The target is the ABC-type transport auxiliary lipoprotein component domain-containing protein from Vibrio.

Target sequence: MKKWMILIVALFVGCTSSESIETKTYLLPNIKPEHKLGFDEVSVQMPSYLEGPGIVYRLSETEIEVASHHVWAGNLRNMLVDQLQQYQMPEASSGTKLSVRFERFNGSYTGNAELKGHWQLGSQNGDFDIKQPLDDEGYDALVLALSQGVSSLMIEVHSKQGKE

Starting minibinder sequence: HNPEGGAGEEARRARERVRLRAYIAEILMAIEKLKREVAEVERERGEEADGKKEIAEKKGQIFFLKIPLENAVENLRAA

A model of the two together, with the target as the first chain:
Amino acid sequence: MKKWMILIVALFVGCTSSESIETKTYLLPNIKPEHKLGFDEVSVQMPSYLEGPGIVYRLSETEIEVASHHVWAGNLRNMLVDQLQQYQMPEASSGTKLSVRFERFNGSYTGNAELKGHWQLGSQNGDFDIKQPLDDEGYDALVLALSQGVSSLMIEVHSKQGKE
Amino acid sequence: HNPEGGAGEEARRARERVRLRAYIAEILMAIEKLKREVAEVERERGEEADGKKEIAEKKGQIFFLKIPLENAVENLRAA
Repeated sequence: MKKWMILIVALFVGCTSSESIETKTYLLPNIKPEHKLGFDEVSVQMPSYLEGPGIVYRLSETEIEVASHHVWAGNLRNMLVDQLQQYQMPEASSGTKLSVRFERFNGSYTGNAELKGHWQLGSQNGDFDIKQPLDDEGYDALVLALSQGVSSLMIEVHSKQGKE
Repeated sequence: HNPEGGAGEEARRARERVRLRAYIAEILMAIEKLKREVAEVERERGEEADGKKEIAEKKGQIFFLKIPLENAVENLRAA
């Protein structure tokens, strides 16, 4: 009886209104770099499923979905290039390239933003697998968490240079 | 058009609506369970670092369940 009543009430609450389906557009918020790195060229690569306008999230180990009503305000690759360029040390002229190949740049059913891939900075390189919690619910919190993940990636890159 | 085709299509849509309602109910139950778990962690370990991380992850899980929920509700209205 209680489970039946809960189910019925939950269905009614969940289905009260869906008035309009407006597309919302998102920028990656800027996060002030905590350090600078020695490069003068940036390259970002990503798989084709990340190249569309929709924000991506993972439903399971094997399934992804692309949001149809929540999209990037511009080209995601270019926004990532712009964010990485903020870490460039002034007067870097060594011909050193920072390359980041993303495998994942998405929300996840596990409750985190996920950034996964491989980076290279000159002769240094590494894999990254960053799981960034959201500070709140919603797509604003997701895009902030993704930018926080980029900051964490750059901290990882910086730490490898100091120790390797 | 086949007159039986109209009845068959109505039956297919009815089955789809049943499946969607069951799926929606399962998502809503999962969200409610996560909300209760968040409340429990907040009460017992809300000031601890491990507790705060667990709360954030569970709140994220709730958000990511709302996405397929919205899609399922949208599909139900179209069915």

None of these binders has been made or tested, so all structures and binding effects are predictions.

## Round 1: Gln61Thr

Gln61, in the binder's second helix, rests against target Thr110 and hydrogen-bonds to its backbone. Following Gln61Thr, the binder is predicted to bind less tightly, and the starting design is kept. The variant has no reliable pose; the short, branched threonine may be unable to replace the amide's hydrogen bond.

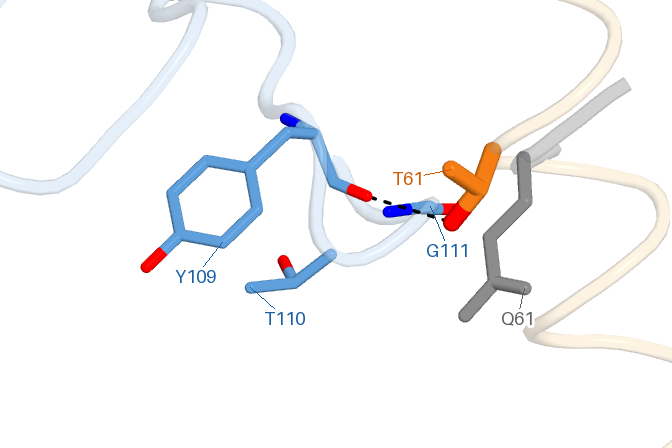
Gln61Thr beside target Tyr109, Thr110 and Gly111, with the old side chain gray, the new one orange and target residues blue. Here and below, any dashes link polar atoms that lie close in one sampled model; the text counts only contacts that most of the models share.

## Round 2: Ala25Ser

Ala25, in the binder's first helix, has no consistent target contact. Ala25Ser is predicted to be neutral for binding and is not kept. Serine also makes no lasting contact, so its hydroxyl probably finds no partner on the target.

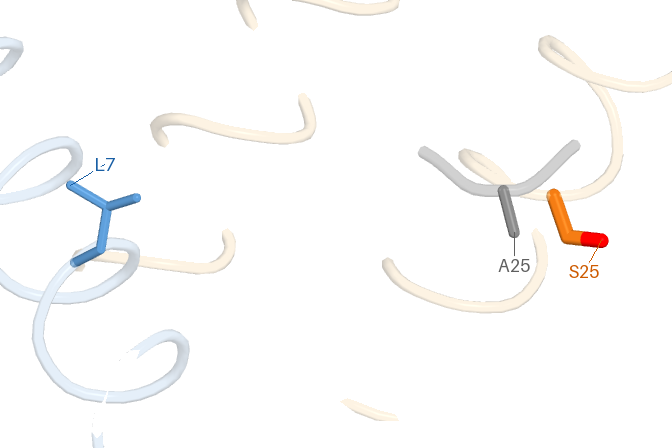
Ala25Ser with target Leu7.

## Round 3: Ala25Met, Phe64Tyr, Glu74Ile

Binder Phe64 sits against target Tyr57, Gly107, Ser108, Gly111, Leu134 and Leu142. Binder Glu74 grazes target Ile21, while Ala25 is unengaged. The substitutions mark a large predicted regression from the best design so far and are dropped. No dependable pose emerges. Tyrosine's extra hydroxyl may crowd a partly hydrophobic site, but its effect is not isolated.

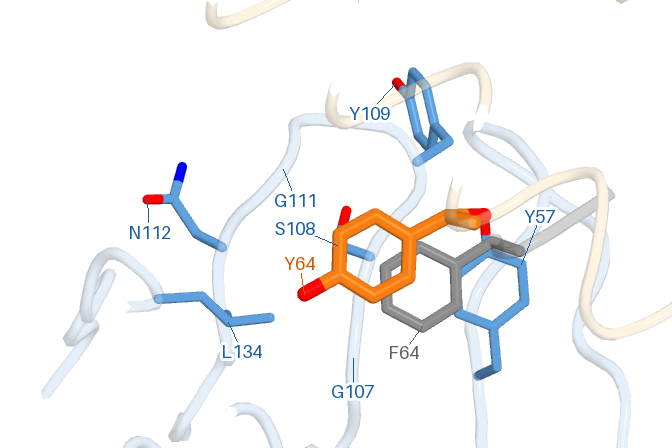
Phe64Tyr among target residues including Tyr57, Gly107, Ser108 and Leu134.

## Round 4: Gln61His, Phe64Trp, Ile67Lys

Binder Gln61 holds target Thr110, Phe64 occupies the site beside target Tyr57, and Ile67 lies against target Tyr57 and Tyr139. Predicted affinity after these substitutions stands far below that of the best design so far. The rejected variant cannot be placed reliably. Tryptophan's bulk, a charge in place of isoleucine and the loss of glutamine are all plausible causes.

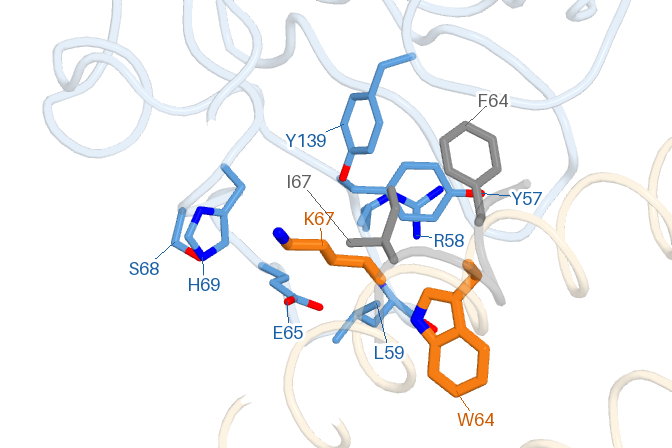
Phe64Trp and Ile67Lys with target residues including Tyr57, Leu59, Glu65 and Tyr139.

## Round 5: Ala14Met, Ala25Met, Arg36Glu

All three binder positions lie in the first helix, without stable target contacts. With these substitutions, the modelled complex seems about as tightly bound, and none is retained. The new side chains are equally unengaged. Because Ala25Met is tolerated here, the loss in round 3 more likely comes from Phe64Tyr, Glu74Ile or both.

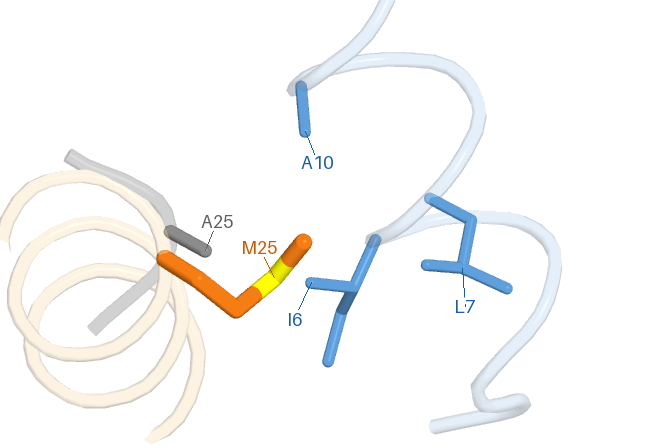
Ala25Met with target Ile6, Leu7 and Ala10.

## Round 6: Arg77Lys

Binder Arg77, near the end of the second helix, has no persistent partner on the target. Following Arg77Lys, the binder is expected to bind about as tightly as before, so arginine stays. Lysine brushes target Cys15, apparently too lightly to matter.

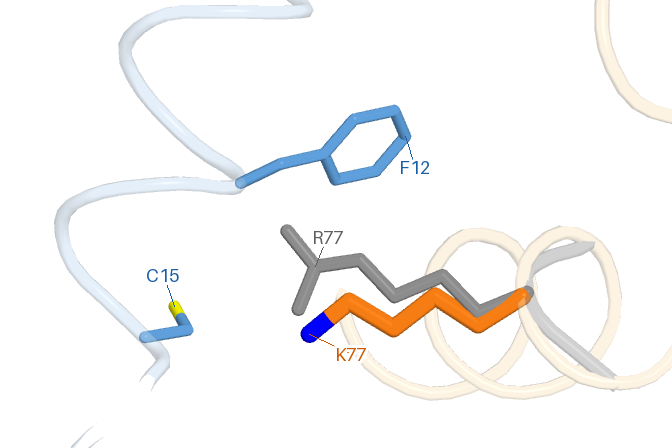
Arg77Lys near target Phe12 and Cys15, with the old binder laid onto the new pose.

## Round 7: Arg77Tyr

The same unengaged binder arginine now gives way to an aromatic residue. Arg77Tyr is predicted to be neutral and is not adopted. Tyrosine forms no stable contact, suggesting that this design gains little from either a charge or a ring here.

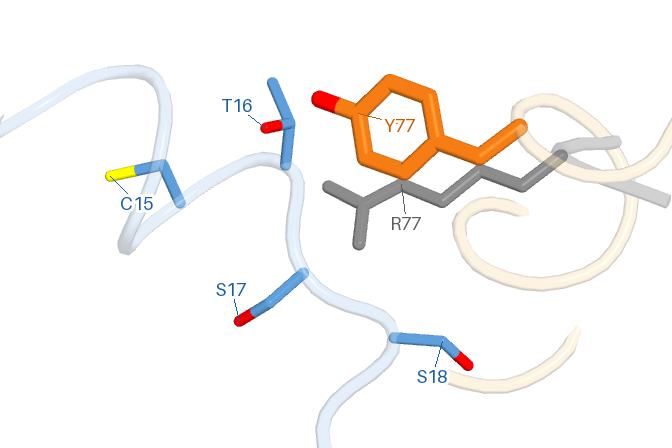
Arg77Tyr with target Cys15, Thr16, Ser17 and Ser18.

## Round 8: Leu28Phe, Glu57Arg, Glu74Asp

In the binder's second helix, Glu57 touches target Asn112 and Glu74 grazes target Ile21; first-helix Leu28 has no regular contact. The set is a predicted regression from the best design so far and is discarded. Its pose is uncertain, so contacts cannot show whether the charge reversal or either size change is responsible.

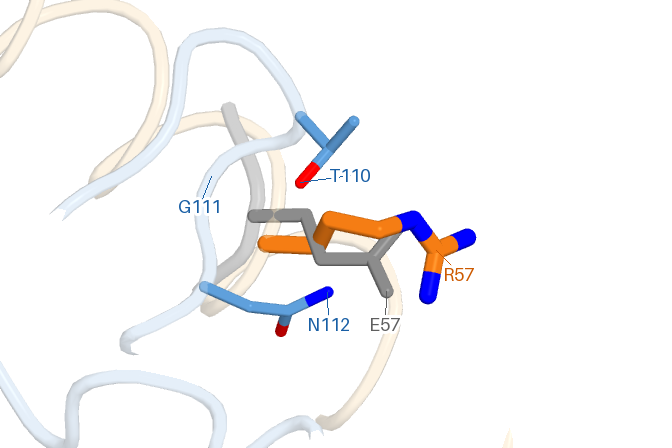
Glu57Arg with target Thr110, Gly111 and Asn112.

## Round 9: Gln61Asn, Leu65Ala, Pro68Val

Binder Gln61 bonds to the backbone of target Thr110, while Leu65 and Pro68, further along the same binder helix, lack stable contacts. Predicted affinity after these substitutions stands far above that of the starting design, and all three are carried forward.

Binder Asn61 hydrogen-bonds to the backbone of target Gly111, Val68 settles against target Tyr57 and Leu59, and Ala65 remains unengaged. The pose shifts, and binder Tyr23 gains a hydrogen bond to target Glu65. Binder Phe63 trades target Gly138 and Tyr139 for Asp135 and Asp136, while Phe64 leaves target Gly111. Valine adds hydrophobic contact, and removing proline may regularize the helix, but no single substitution can be credited.

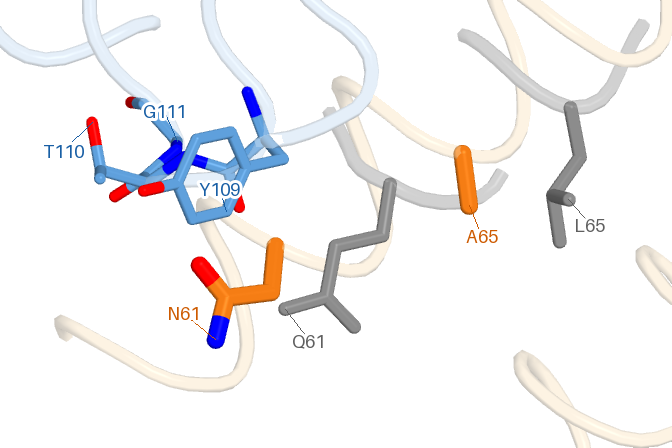
Gln61Asn and Leu65Ala with target Tyr109, Thr110 and Gly111.

## Round 10: Arg21His, Asn71Phe, Asn75Gln

Binder Asn71 now hydrogen-bonds to target Tyr57, Glu65 and the Ser68 backbone, and touches Ala67. Binder Asn75 also bonds to target Ser68, while Arg21 is unengaged. With these substitutions, the modelled complex seems much more loosely bound, and they are rejected.

Phe71 merely rests on target Glu65, and His21 and Gln75 make no lasting contact. The pose shifts, and binder Tyr23 and Asn61 lose their hydrogen bonds. Disruption of this polar network, which a phenyl ring cannot sustain, is the likely cause.

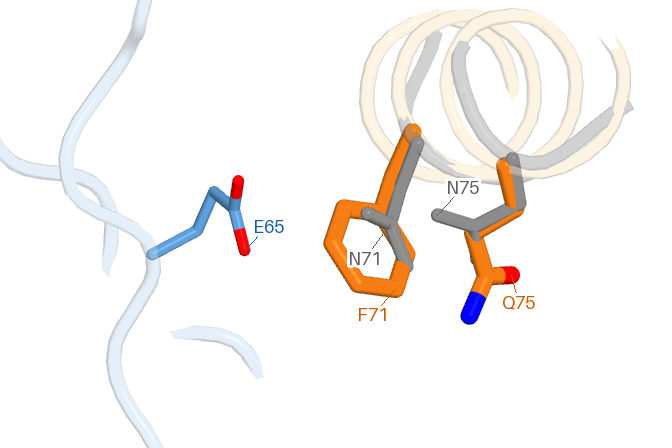
Asn71Phe and Asn75Gln with target Glu65, the old binder laid onto the new pose.

## Round 11: Glu70Gln

Glu70, in the binder's second helix, lies against target Tyr139. Following Glu70Gln, the binder is predicted to bind more tightly and becomes the best design so far. Glutamine keeps that contact and adds a hydrogen bond to target His70, although binder Glu74 loses contact with target His69. The new bond probably helps, as may removing a negative charge near the target's acidic Asp135–Glu137 loop.

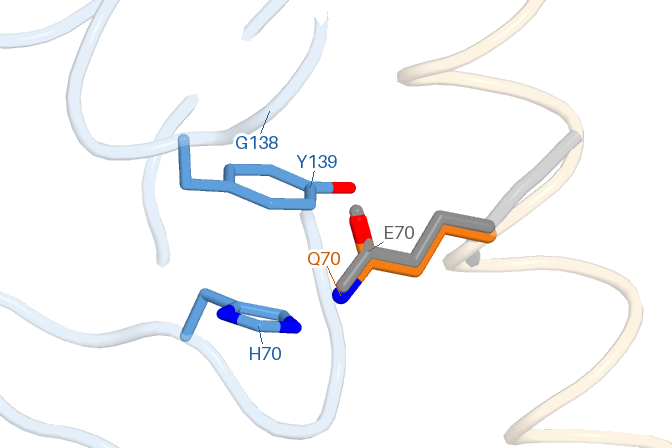
Glu70Gln with target His70, Gly138 and Tyr139.

## Round 12: Leu28Arg, Asn71His, Ala79Glu

Binder Leu28 now contacts target Leu7, Asn71 bonds to target Tyr57, Glu65 and Ser68, and the terminal Ala79 grazes target Ser18. The substitutions are predicted to be highly detrimental and are dropped. No trustworthy pose results. Histidine may not reproduce asparagine's bonding geometry, and arginine is a poor partner for leucine, but these effects cannot be separated.

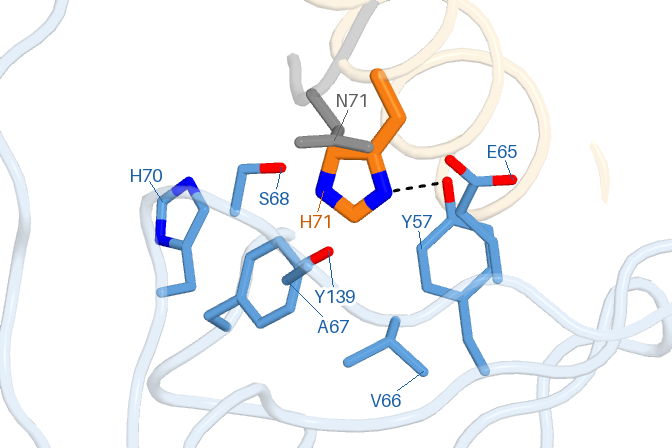
Asn71His with target residues including Tyr57, Glu65, Ala67 and Ser68.

## Round 13: Phe63Gly

Binder Phe63 covers target loop residues Leu134, Asp135, Asp136 and Glu137. Phe63Gly is a large predicted regression, so phenylalanine stays. Glycine only skims target Glu137, and new contacts from binder Ile67 to target Leu142 and from binder Glu74 to target His69 do not compensate. The loop appears to need a sizeable side chain against it, and glycine may also loosen the helix.

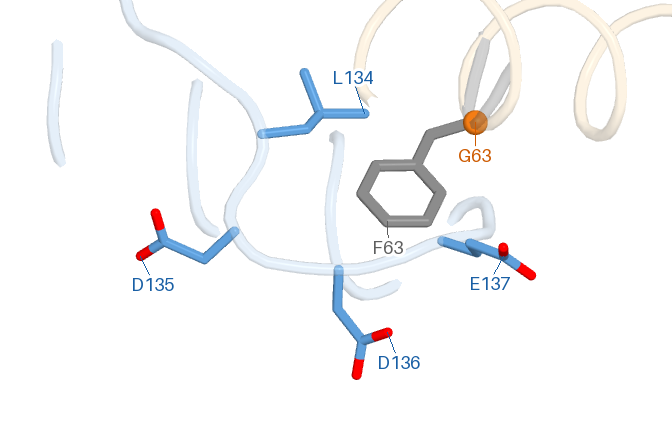
Phe63Gly with target Leu134, Asp135, Asp136 and Glu137.

## Round 14: Ile24Phe

Ile24, in the binder's first helix, lightly touches target Leu11. Predicted affinity after Ile24Phe stands below that of the best design so far, and isoleucine is kept. Phenylalanine has no stable target contact, while binder Glu74 regains target His69. These small changes do not clearly explain the loss.

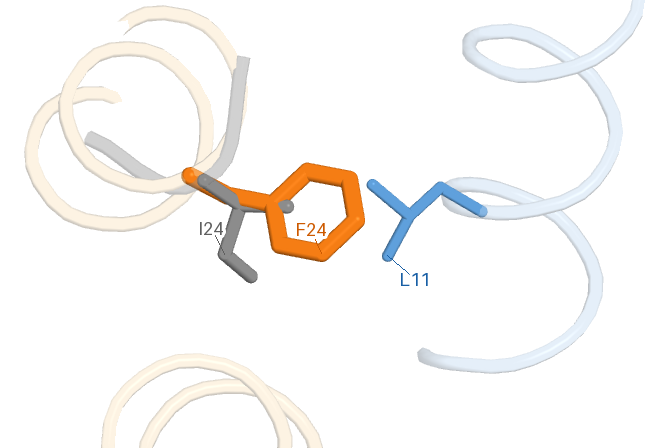
Ile24Phe with target Leu11.

## Round 15: Arg21Met, Lys66Gly, Gln70Tyr

Binder Arg21 brushes target Phe12 and Cys15, Lys66 forms a salt bridge with target Glu137, and Gln70 engages target His70 and Tyr139. With these substitutions, the modelled complex seems far more loosely bound, and none is kept. The pose is unreliable. Removing the salt bridge, replacing the amide and placing glycine in a helix could each contribute.

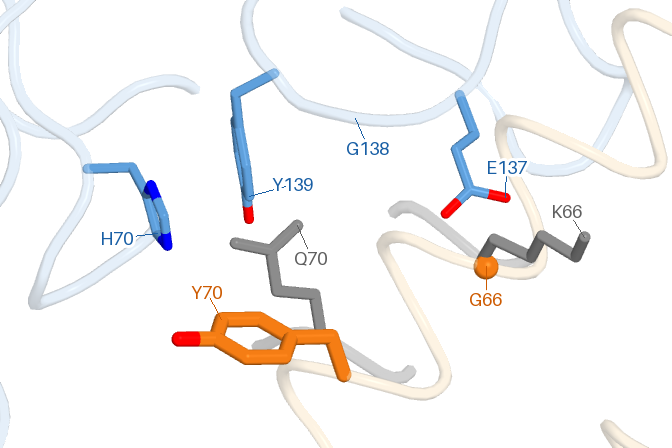
Gln70Tyr and Lys66Gly with target His70, Glu137, Gly138 and Tyr139.

## Round 16: Asn61Gln, Phe63Arg, Phe64His

Binder Asn61 now only grazes target Tyr109–Gly111. Binder Phe63 covers target Leu134–Glu137, and Phe64 contacts target Tyr57 and Gly107–Tyr109. Following these substitutions, the binder is predicted to bind about as tightly as the best design so far, which is retained.

Gln61 rests on target Thr110. Arg63 hydrogen-bonds to the target's Leu134 backbone and lies along Asp136 and Glu137. His64 contacts target Tyr57, Ser108 and Tyr109 and bonds to the backbones of Arg58, Ser108 and Tyr109. Binder Ile67 and Glu74 also gain target Leu142 and His69, respectively. The new hydrogen bonds plausibly offset the loss of the hydrophobic rings.

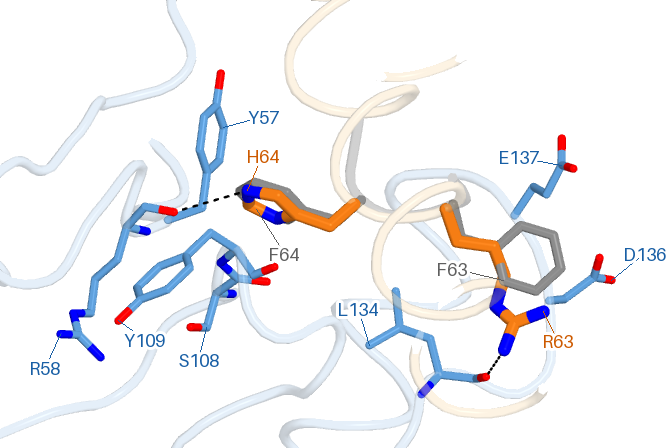
Phe64His and Phe63Arg with target Tyr57, Arg58, Ser108, Tyr109, Leu134, Asp136 and Glu137.

## The best design and the target's preferences

The best design overall comes from round 11 and carries Gln61Asn, Leu65Ala, Pro68Val and Glu70Gln. It is predicted to bind far better than the starting design, with a confidently modelled interface.

Final sequence: HNPEGGAGEEARRARERVRLRAYIAEILMAIEKLKREVAEVERERGEEADGKKEIAEKKGNIFFAKIVLQNAVENLRAA

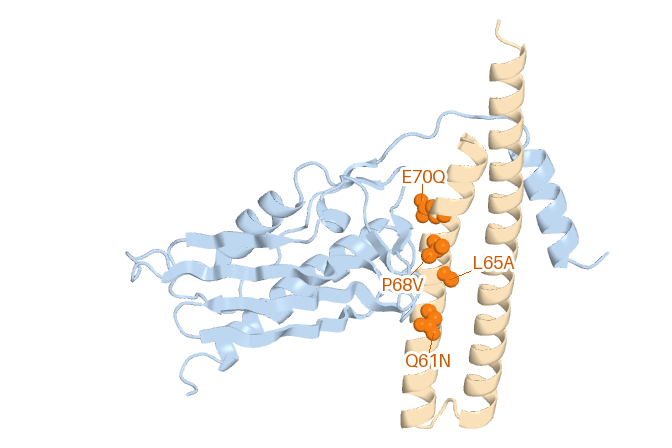
The whole final complex, with the target pale blue, the binder pale orange and side chains that differ from the start as orange spheres.

The predictions favor an interface carried by the binder's second helix. Position 63 calls for a large side chain along target Leu134–Glu137, and position 64 for a modest ring beside target Tyr57. Phenylalanine serves at both, and Arg63 with His64 does about as well alongside Gln61. Hydrophobic binder Ile67 and Val68 cover the target patch of Tyr57, Leu59 and Tyr139.

Around this core, the favored design has amides at binder positions 61, 70, 71 and 75. The clearest evidence is for Gln70, which bonds to target His70, while binder Asn71 links target Tyr57, Glu65 and Ser68. Binder Lys66 pairs with target Glu137, and the first helix contributes Tyr23 against target Glu65 and Leu28 against target Leu7. Binder positions 14, 25, 36 and 77 appear tolerant in the starting design, although Arg77 forms a salt bridge with target Glu19 in the final one.

The predictions argue directly against Gly63, Thr61 and Phe24 in the binder. Less certainly, because the evidence comes from combined substitutions, they disfavor rings larger than phenylalanine at 64, glycine at 66, lysine at 67, proline at 68 and aromatic residues at 70 or 71.